User: The target is a bacterial ABM domain-containing protein: MTKKLSIVRFKPKPEHFDEFIEAIKERNNGDTAMTEFKLMKTATEVVVIGVRDPSVFDESVQSGVEWLDQHRHMLQEYDPINRHTIPITGDLVE

The starting antibody Fv, with heavy (HC) and light (LC) chains each numbered sequentially, is: VH: QVQLVQSGAEVKKPGASVKVSCKASGYTFTNRNISWVRQAPGQGLEWMGVIFGSGTTRYAQKLQGRVTMTTDTSTSTAYMELRSLRSDDTAVYYCARLFEYKFDVWGQGTTVTVSS VL: DIQMTQSPSSLSASVGDRVTITCRASEDIESDASWYQQKPGKAPKLLIYAASILETGVPSRFSGSGSGTDFTLTISSLQPEDFATYYCQQSDYLSTFGQGTKLEIK

The predicted pose of the binder on its target:
Amino acid sequence: MTKKLSIVRFKPKPEHFDEFIEAIKERNNGDTAMTEFKLMKTATEVVVIGVRDPSVFDESVQSGVEWLDQHRHMLQEYDPINRHTIPITGDLVE
Amino acid sequence: QVQLVQSGAEVKKPGASVKVSCKASGYTFTNRNISWVRQAPGQGLEWMGVIFGSGTTRYAQKLQGRVTMTTDTSTSTAYMELRSLRSDDTAVYYCARLFEYKFDVWGQGTTVTVSS
Amino acid sequence: DIQMTQSPSSLSASVGDRVTITCRASEDIESDASWYQQKPGKAPKLLIYAASILETGVPSRFSGSGSGTDFTLTISSLQPEDFATYYCQQSDYLSTFGQGTKLEIK
């Protein structure tokens, strides 16, 4: 089975920037399906890079939306279509 | 099909408590974020609070201290308890699923009447 | 707390009319506005979310616009079934509703 690789961009509000990073770390340490996890920051963005088993991908994404709705107040909206995340997901090429 | 089914109507006296249930069905990846909204007769919608799948709660400031929201994940049921009831708590109480910052699925409503 | 102020409080219109309802937030809420329709004795029904996105199954005569503090719901050609009360909502983990706009058919 080909694993899924996701890159998700977030733009935290300045006053919540460090708090949001800690929330992401806490989620990753909890009930997550990610087999690989990298967290990157720039001056204005936080980027999560993760790899998931395809068998749990859909459930993991739904759990992520549930989690995100609890934390959206920490984020700035990119635009009305993307709202608070810009994701890219594809098949991992090894 | 996603449904939220609430418990039946209640009649209470001032000073009592009421606990309304909201059972979710019809979806495998249940989003467990449930908001509660009430509506007094002839009045508008009043947001009461939210419980997230994590168990974290946020309540409307005017209800803080009188309301408790809980969930039972094994039965996919959310609960809202309102204590120290007053006559102005007479309302229809709705549960609604919070998904992508919208209330896309609503329960049928539970009428709570508080009268002496 | 963010306040949502709707205008008008009530409105009379005829079938076929273009109807506009406005909502003002007390502070910048970006695109976190939603619109609901409620008929007597029924639960509210979601029409518009993220200010302008039409919920699945909602007729295209409904549209939403705005960002920041000023939001508008428009019904381009009023139908008999559109007689209802309309609410705007600021969506956050601490949410608020506008006071409602009752739309009556002349």

Reply: All structures and binding outcomes here are computed by a model, not measured.

User: What does HC N33A do?

Reply: It is predicted to destabilize the complex. HC Asn33 hydrogen-bonds to the backbone of target Glu66, which an alanine side chain cannot do. The mutant has no reliable pose, so losing that bond is only a likely cause.

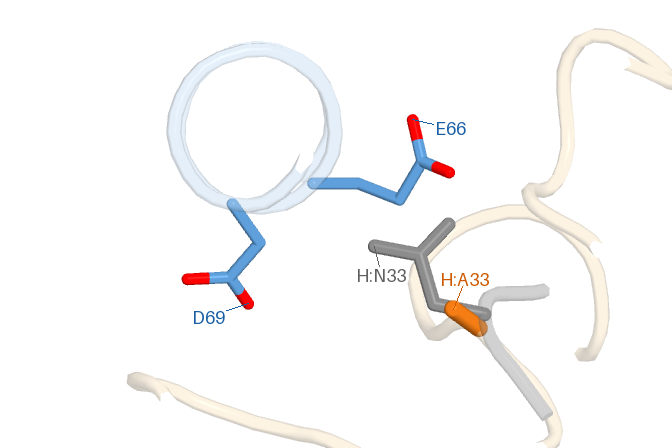
HC N33A near target Glu66 and Asp69, with the old side chain gray, the new one orange and the target blue. These views use one predicted model apiece and draw its polar contacts as dashes; only those that persist from model to model count as bonds in the text.

User: And LC S31Q?

Reply: The prediction is strong destabilization. LC Ser31 hydrogen-bonds to target Glu77 and rests against target Pro80. The mutant's placement is uncertain, but glutamine, though also polar, may be too long for this spot.

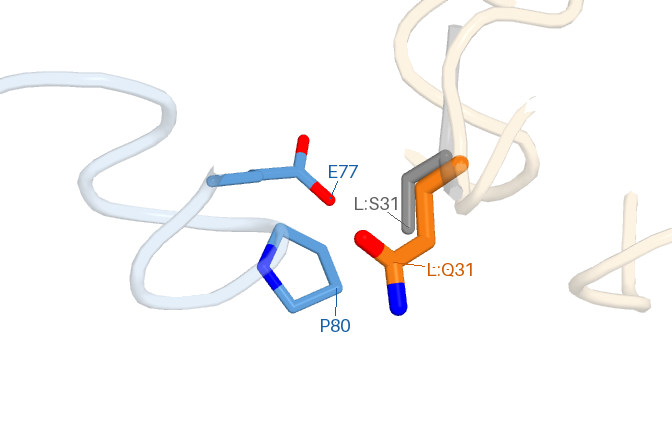
LC S31Q overlaid on the baseline pose, with target Glu77 and Pro80.

User: What about HC E100R with LC S31K?

Reply: Together they are predicted to destabilize the complex greatly. HC Glu100 binds target Asp69 through a backbone hydrogen bond, and LC Ser31 bonds to target Glu77. Positive charges near these acids look attractive, yet no dependable pose emerges. Length at LC 31 may again matter, though either mutation could be responsible.

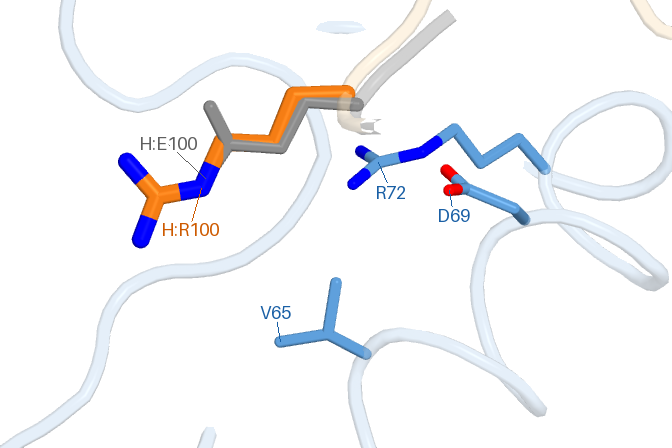
HC E100R overlaid on the baseline pose, with target Val65, Asp69 and Arg72.

User: How do HC N31D and Y101G fare?

Reply: A large loss of stability is predicted, with no clear binding mode. In the baseline, HC Asn31 lies against target Glu66, where aspartate could be repelled. HC Tyr101 packs against target Asp69 and Arg72 and bonds to the His73 backbone, and glycine removes that whole side chain.

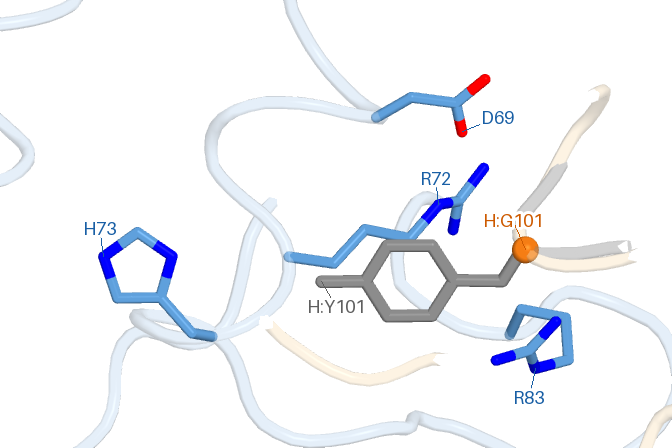
HC Y101G with target Asp69, Arg72, His73 and Arg83.

User: Suppose we combine HC R32N, HC G53F and LC S31L.

Reply: That mutant is predicted to be far less stable in complex. HC Arg32 has a salt bridge and a backbone hydrogen bond to target Glu66, which HC Gly53 grazes. Asparagine gives up the charge, phenylalanine adds bulk, and leucine lacks LC Ser31's hydroxyl. Without a trustworthy pose, the effects cannot be separated.

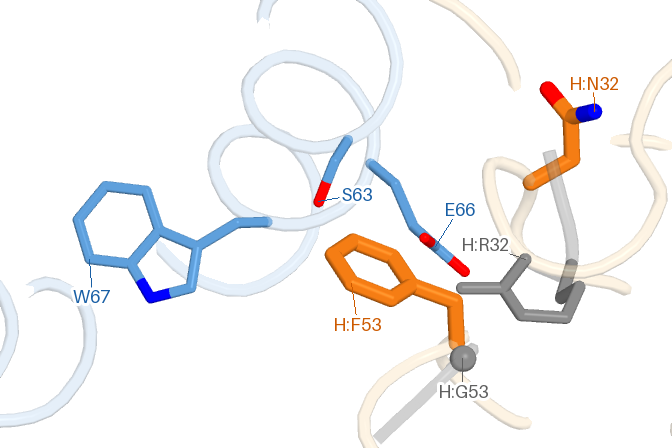
HC G53F and R32N overlaid on the baseline pose, with target Ser63, Glu66 and Trp67.

User: What happens with HC Y101E?

Reply: It is predicted to stabilize the complex greatly, and becomes the baseline. The tyrosine's bond to target His73 goes, but HC Glu101 forms salt bridges with target Arg72 and Arg83, still packs against Arg72, and makes a backbone hydrogen bond to Asp69. Pairing one carboxylate with two arginines probably explains the gain.

Elsewhere, HC Leu98 now meets target Asp69 and LC Asp92 meets target His73. LC Asp32 is no longer close to the like charge of target Glu77, while HC Arg32 loses its salt bridge.

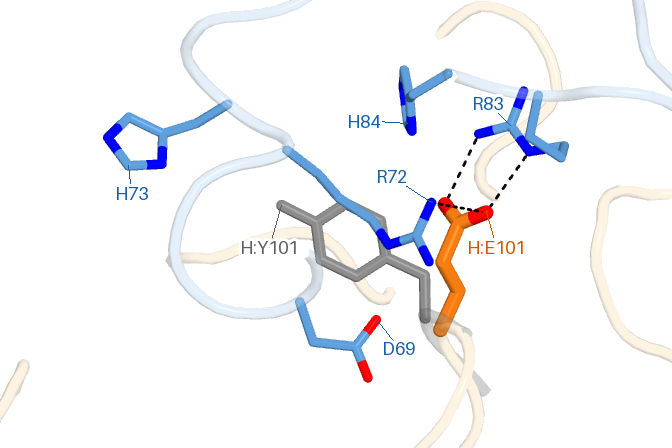
HC Y101E with target Asp69, Arg72, His73, Arg83 and His84.

User: What about LC D32Y plus D92M?

Reply: These are predicted to destabilize the complex severely. LC Asp32 now only brushes target Arg83, and LC Asp92 sits against target His73. No reliable pose results, but swapping two small acids for larger neutral residues may suit this basic patch poorly.

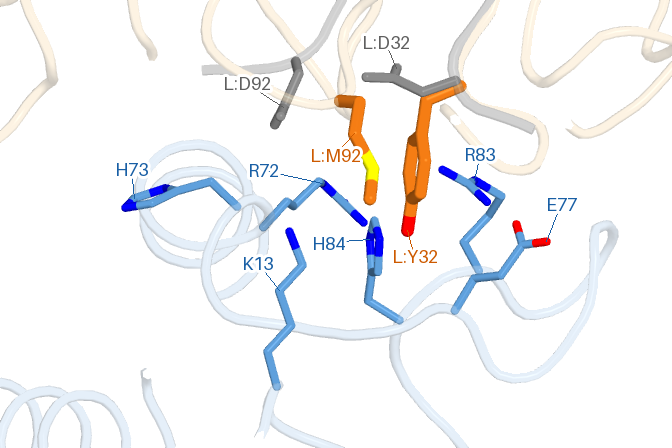
LC D32Y and D92M overlaid on the baseline pose, with target residues including His73, Glu77 and Arg83.

User: And LC E30L?

Reply: Predicted stability falls sharply. LC Glu30 sits near target Glu77, a like charge, but also hydrogen-bonds to its backbone. Leucine keeps only the packing, while LC Ser31 loses its bond to Glu77 and LC Asp92 leaves target His73. The polar network seems worth more than relief from repulsion.

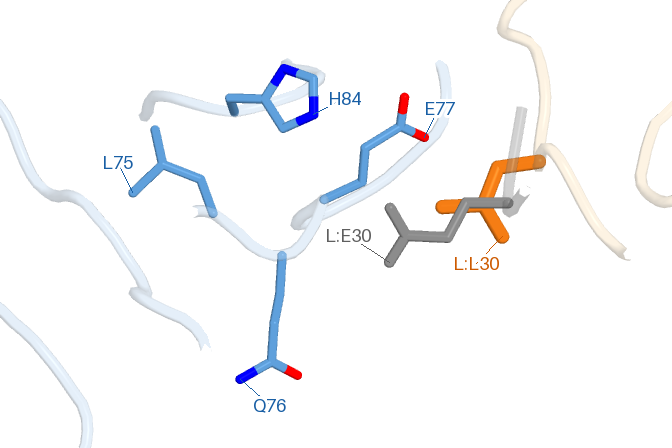
LC E30L with target Leu75, Gln76, Glu77 and His84.

User: What do HC F52H and T56A do?

Reply: The pair is predicted to destabilize the complex heavily. Both positions hold target Gln70, HC Phe52 by packing and HC Thr56 by a hydrogen bond. Histidine is smaller and more polar, and alanine has no hydroxyl, so that hold may loosen, although the mutant's pose is unresolved.

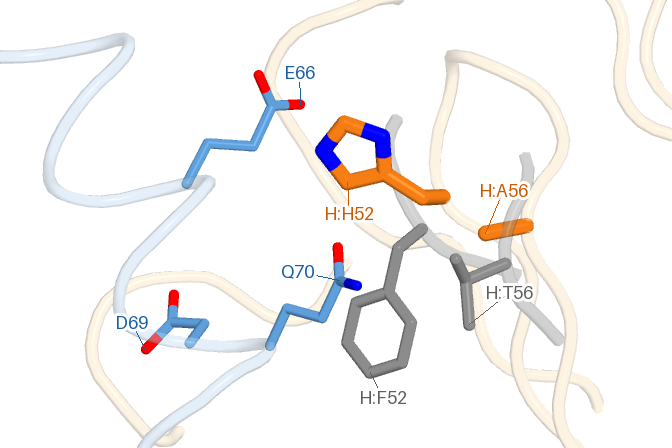
HC F52H and T56A overlaid on the baseline pose, with target Glu66, Asp69 and Gln70.

User: How about HC L98P, F99M and E100K?

Reply: Major destabilization is predicted, with no credible pose. HC Leu98 packs against target Asp69, HC Phe99 and Glu100 cover target Val65, and the Glu100 backbone bonds to Asp69. Proline could distort the loop, methionine drops the ring and lysine reverses a charge, so no single cause stands out.

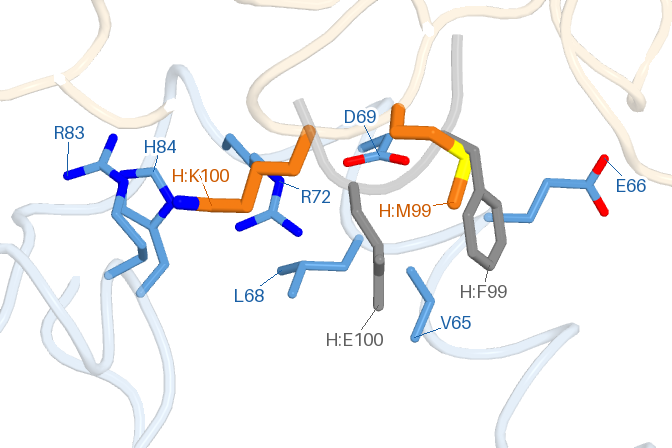
HC E100K and F99M overlaid on the baseline pose, with target residues including Val65, Asp69 and Arg72.

User: What does HC T56G do?

Reply: Alone, it is predicted to destabilize the complex greatly. The mutant cannot be placed reliably, but glycine removes the side chain bonded to target Gln70 and adds flexibility. With the earlier mutant carrying T56A, this suggests the threonine matters.

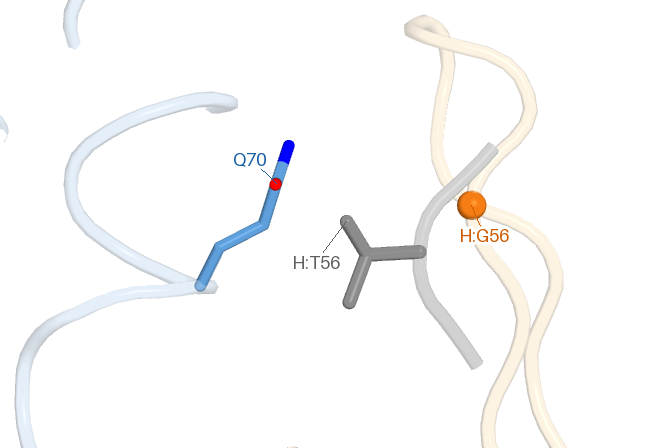
HC T56G with target Gln70.

User: And HC R32Q, S54H and F99L together?

Reply: The complex is predicted to be much less stable. HC Gln32 loses the backbone bond to target Glu66, HC His54 loses the serine's bond to target Gln70, and HC Leu99 only skims target Val65, where phenylalanine packs. HC Asn33 and Leu98 also lose packing, so the grip on the helix loosens at several points.

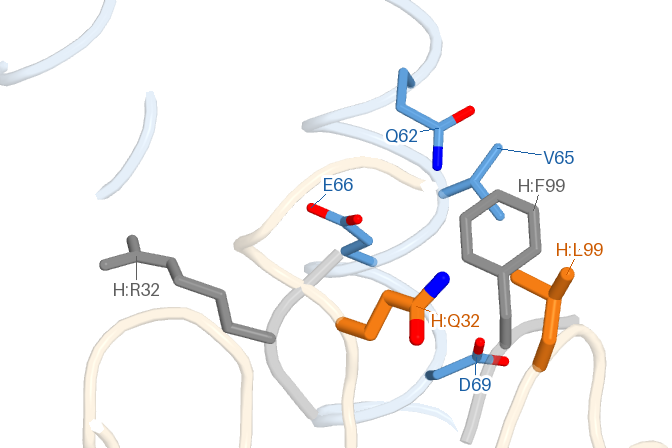
HC F99L and R32Q with target Gln62, Val65, Glu66 and Asp69.

User: What about HC F29Y, HC F99Y and LC I53R?

Reply: This mutant is predicted to stabilize the complex and is the new baseline. HC Tyr99 preserves the aromatic packing on target Val65. LC Arg53 reaches the backbone of target Ile81 with a hydrogen bond, whereas isoleucine only grazes target Pro80. HC 29 has no lasting contact either way, and HC Arg32 regains its salt bridge. The new bonds may help, but no mutation is isolated.

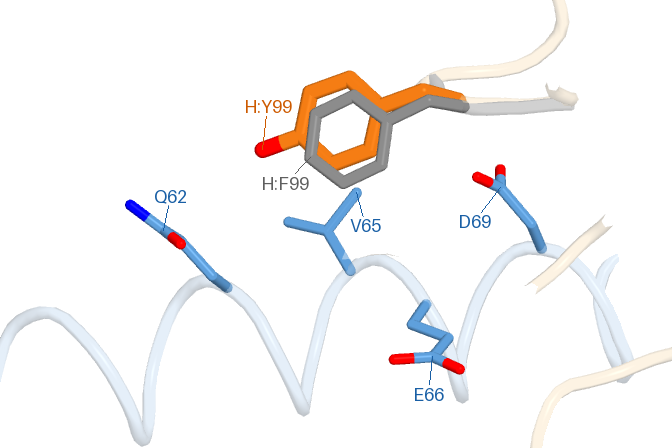
HC F99Y with target Gln62, Val65, Glu66 and Asp69.

User: How do HC Y99S and LC E30N compare?

Reply: They are predicted to destabilize the complex. HC Ser99 hardly reaches target Val65, and HC Leu98 slips off target Asp69. LC Asn30 still touches target Glu77 but, like leucine, lacks the bond to its backbone. New contacts elsewhere, including HC Arg58 bonding to the backbone of target Gln70, apparently do not compensate.

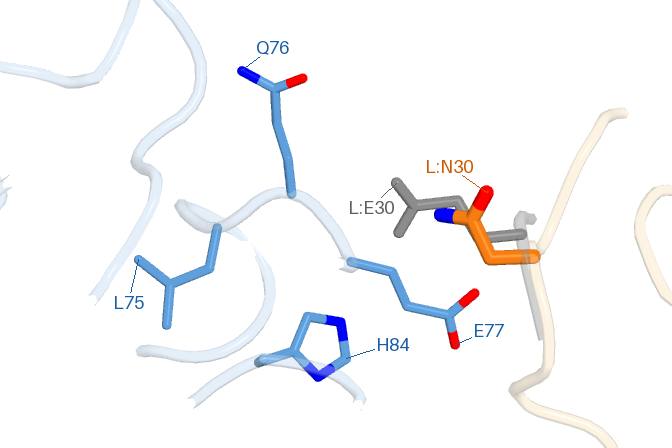
LC E30N with target Leu75, Gln76, Glu77 and His84.

User: And HC Y29S with LC Y93N?

Reply: The pair is predicted to stabilize the complex, so both carry forward. Unlike tyrosine, HC Ser29 engages the target, touching Gln62 and hydrogen-bonding to Glu66. LC Asn93 keeps the tyrosine's packing on target His73.

HC Asn31 gains a bond to target Ser63, and HC Arg58 one to the backbone of target Gln70, while HC Arg32's salt bridge and LC Arg53's bond disappear. A small residue at HC 29 may let its loop settle closer, though either mutation could contribute.

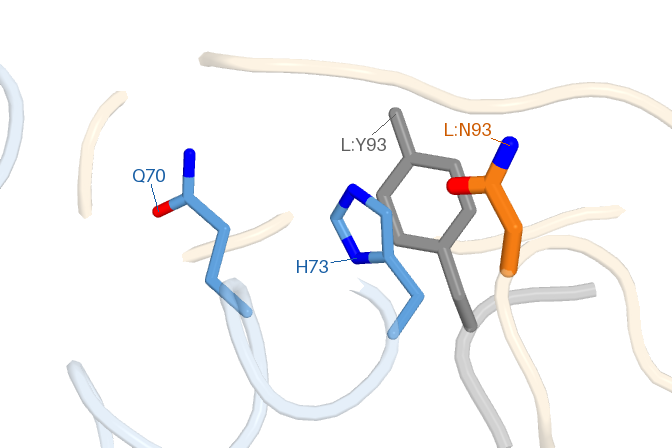
LC Y93N with target Gln70 and His73.

User: What about HC E100Q and LC A33L?

Reply: Predicted stability is essentially unchanged, and the baseline stays. HC Gln100 keeps both the packing on target Val65 and the backbone bond to target Asp69, suggesting the charge is dispensable. LC 33 makes no steady contact with either side chain.

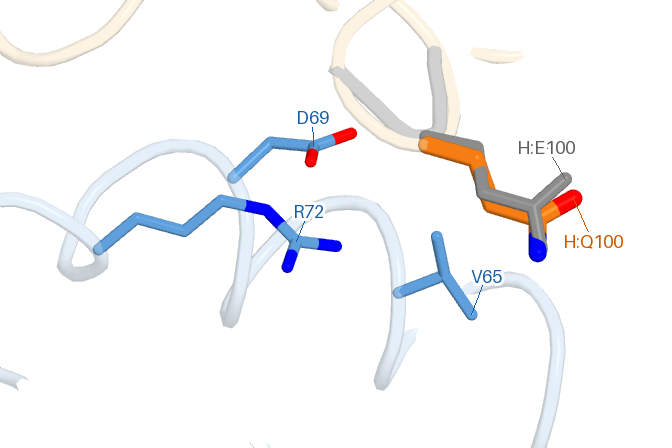
HC E100Q with target Val65, Asp69 and Arg72.

User: And HC R32A with F103L?

Reply: They are predicted to leave the complex about as stable, so neither is kept. HC Arg32 only brushes target Glu66 in this baseline, so alanine has little to lose, and HC 103 stays off the target. HC Asn31 loses its bond to target Ser63, while LC Arg53 recovers its bond to target Ile81.

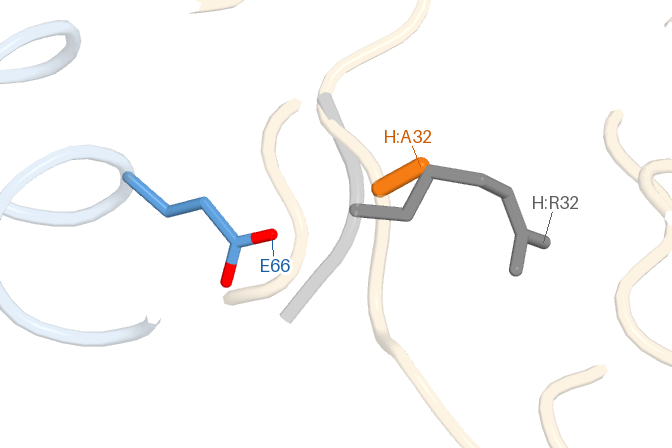
HC R32A with target Glu66.

User: Which design is best overall?

Reply: The one carrying HC F29S, F99Y and Y101E with LC I53R and Y93N. It has a confidently modelled interface and is predicted to form a far more stable complex than the starting design: VH: QVQLVQSGAEVKKPGASVKVSCKASGYTSTNRNISWVRQAPGQGLEWMGVIFGSGTTRYAQKLQGRVTMTTDTSTSTAYMELRSLRSDDTAVYYCARLYEEKFDVWGQGTTVTVSS VL: DIQMTQSPSSLSASVGDRVTITCRASEDIESDASWYQQKPGKAPKLLIYAASRLETGVPSRFSGSGSGTDFTLTISSLQPEDFATYYCQQSDNLSTFGQGTKLEIK

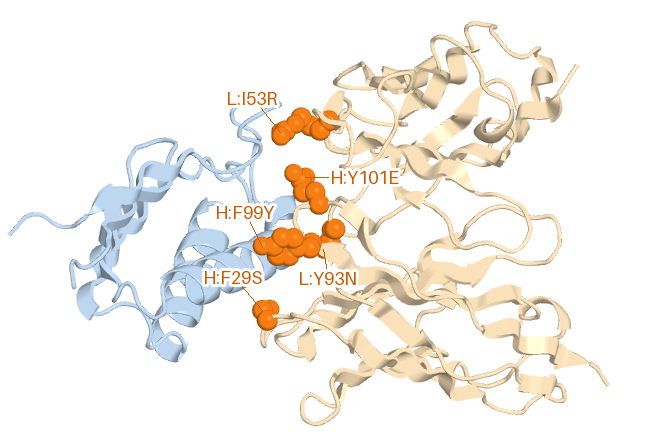
The final complex, with the target pale blue, the binder pale orange and side chains that differ from the start as orange spheres.

User: What does this target want from a binder?

Reply: Most clearly, the predictions favor an acid at HC 101, between target Arg72 and Arg83. Along the target helix, they favor Asn at HC 33 for the Glu66 backbone, an aromatic ring at HC 99 over Val65, and Thr at HC 56, supported by HC Phe52 and Ser54, around Gln70. Target Glu77 is best served by Glu at LC 30 and a small hydroxyl side chain at LC 31. Ser at HC 29 also looks useful, though it appears only in combination.

HC 100 tolerates Glu or Gln, and HC Arg32 seems dispensable in the final design. The predictions argue against longer side chains at LC 31, against stripping hydrogen-bonding groups from HC 33, HC 56 or LC 30, and, less certainly, against losing the ring at HC 99 or the acids at LC 32 and 92.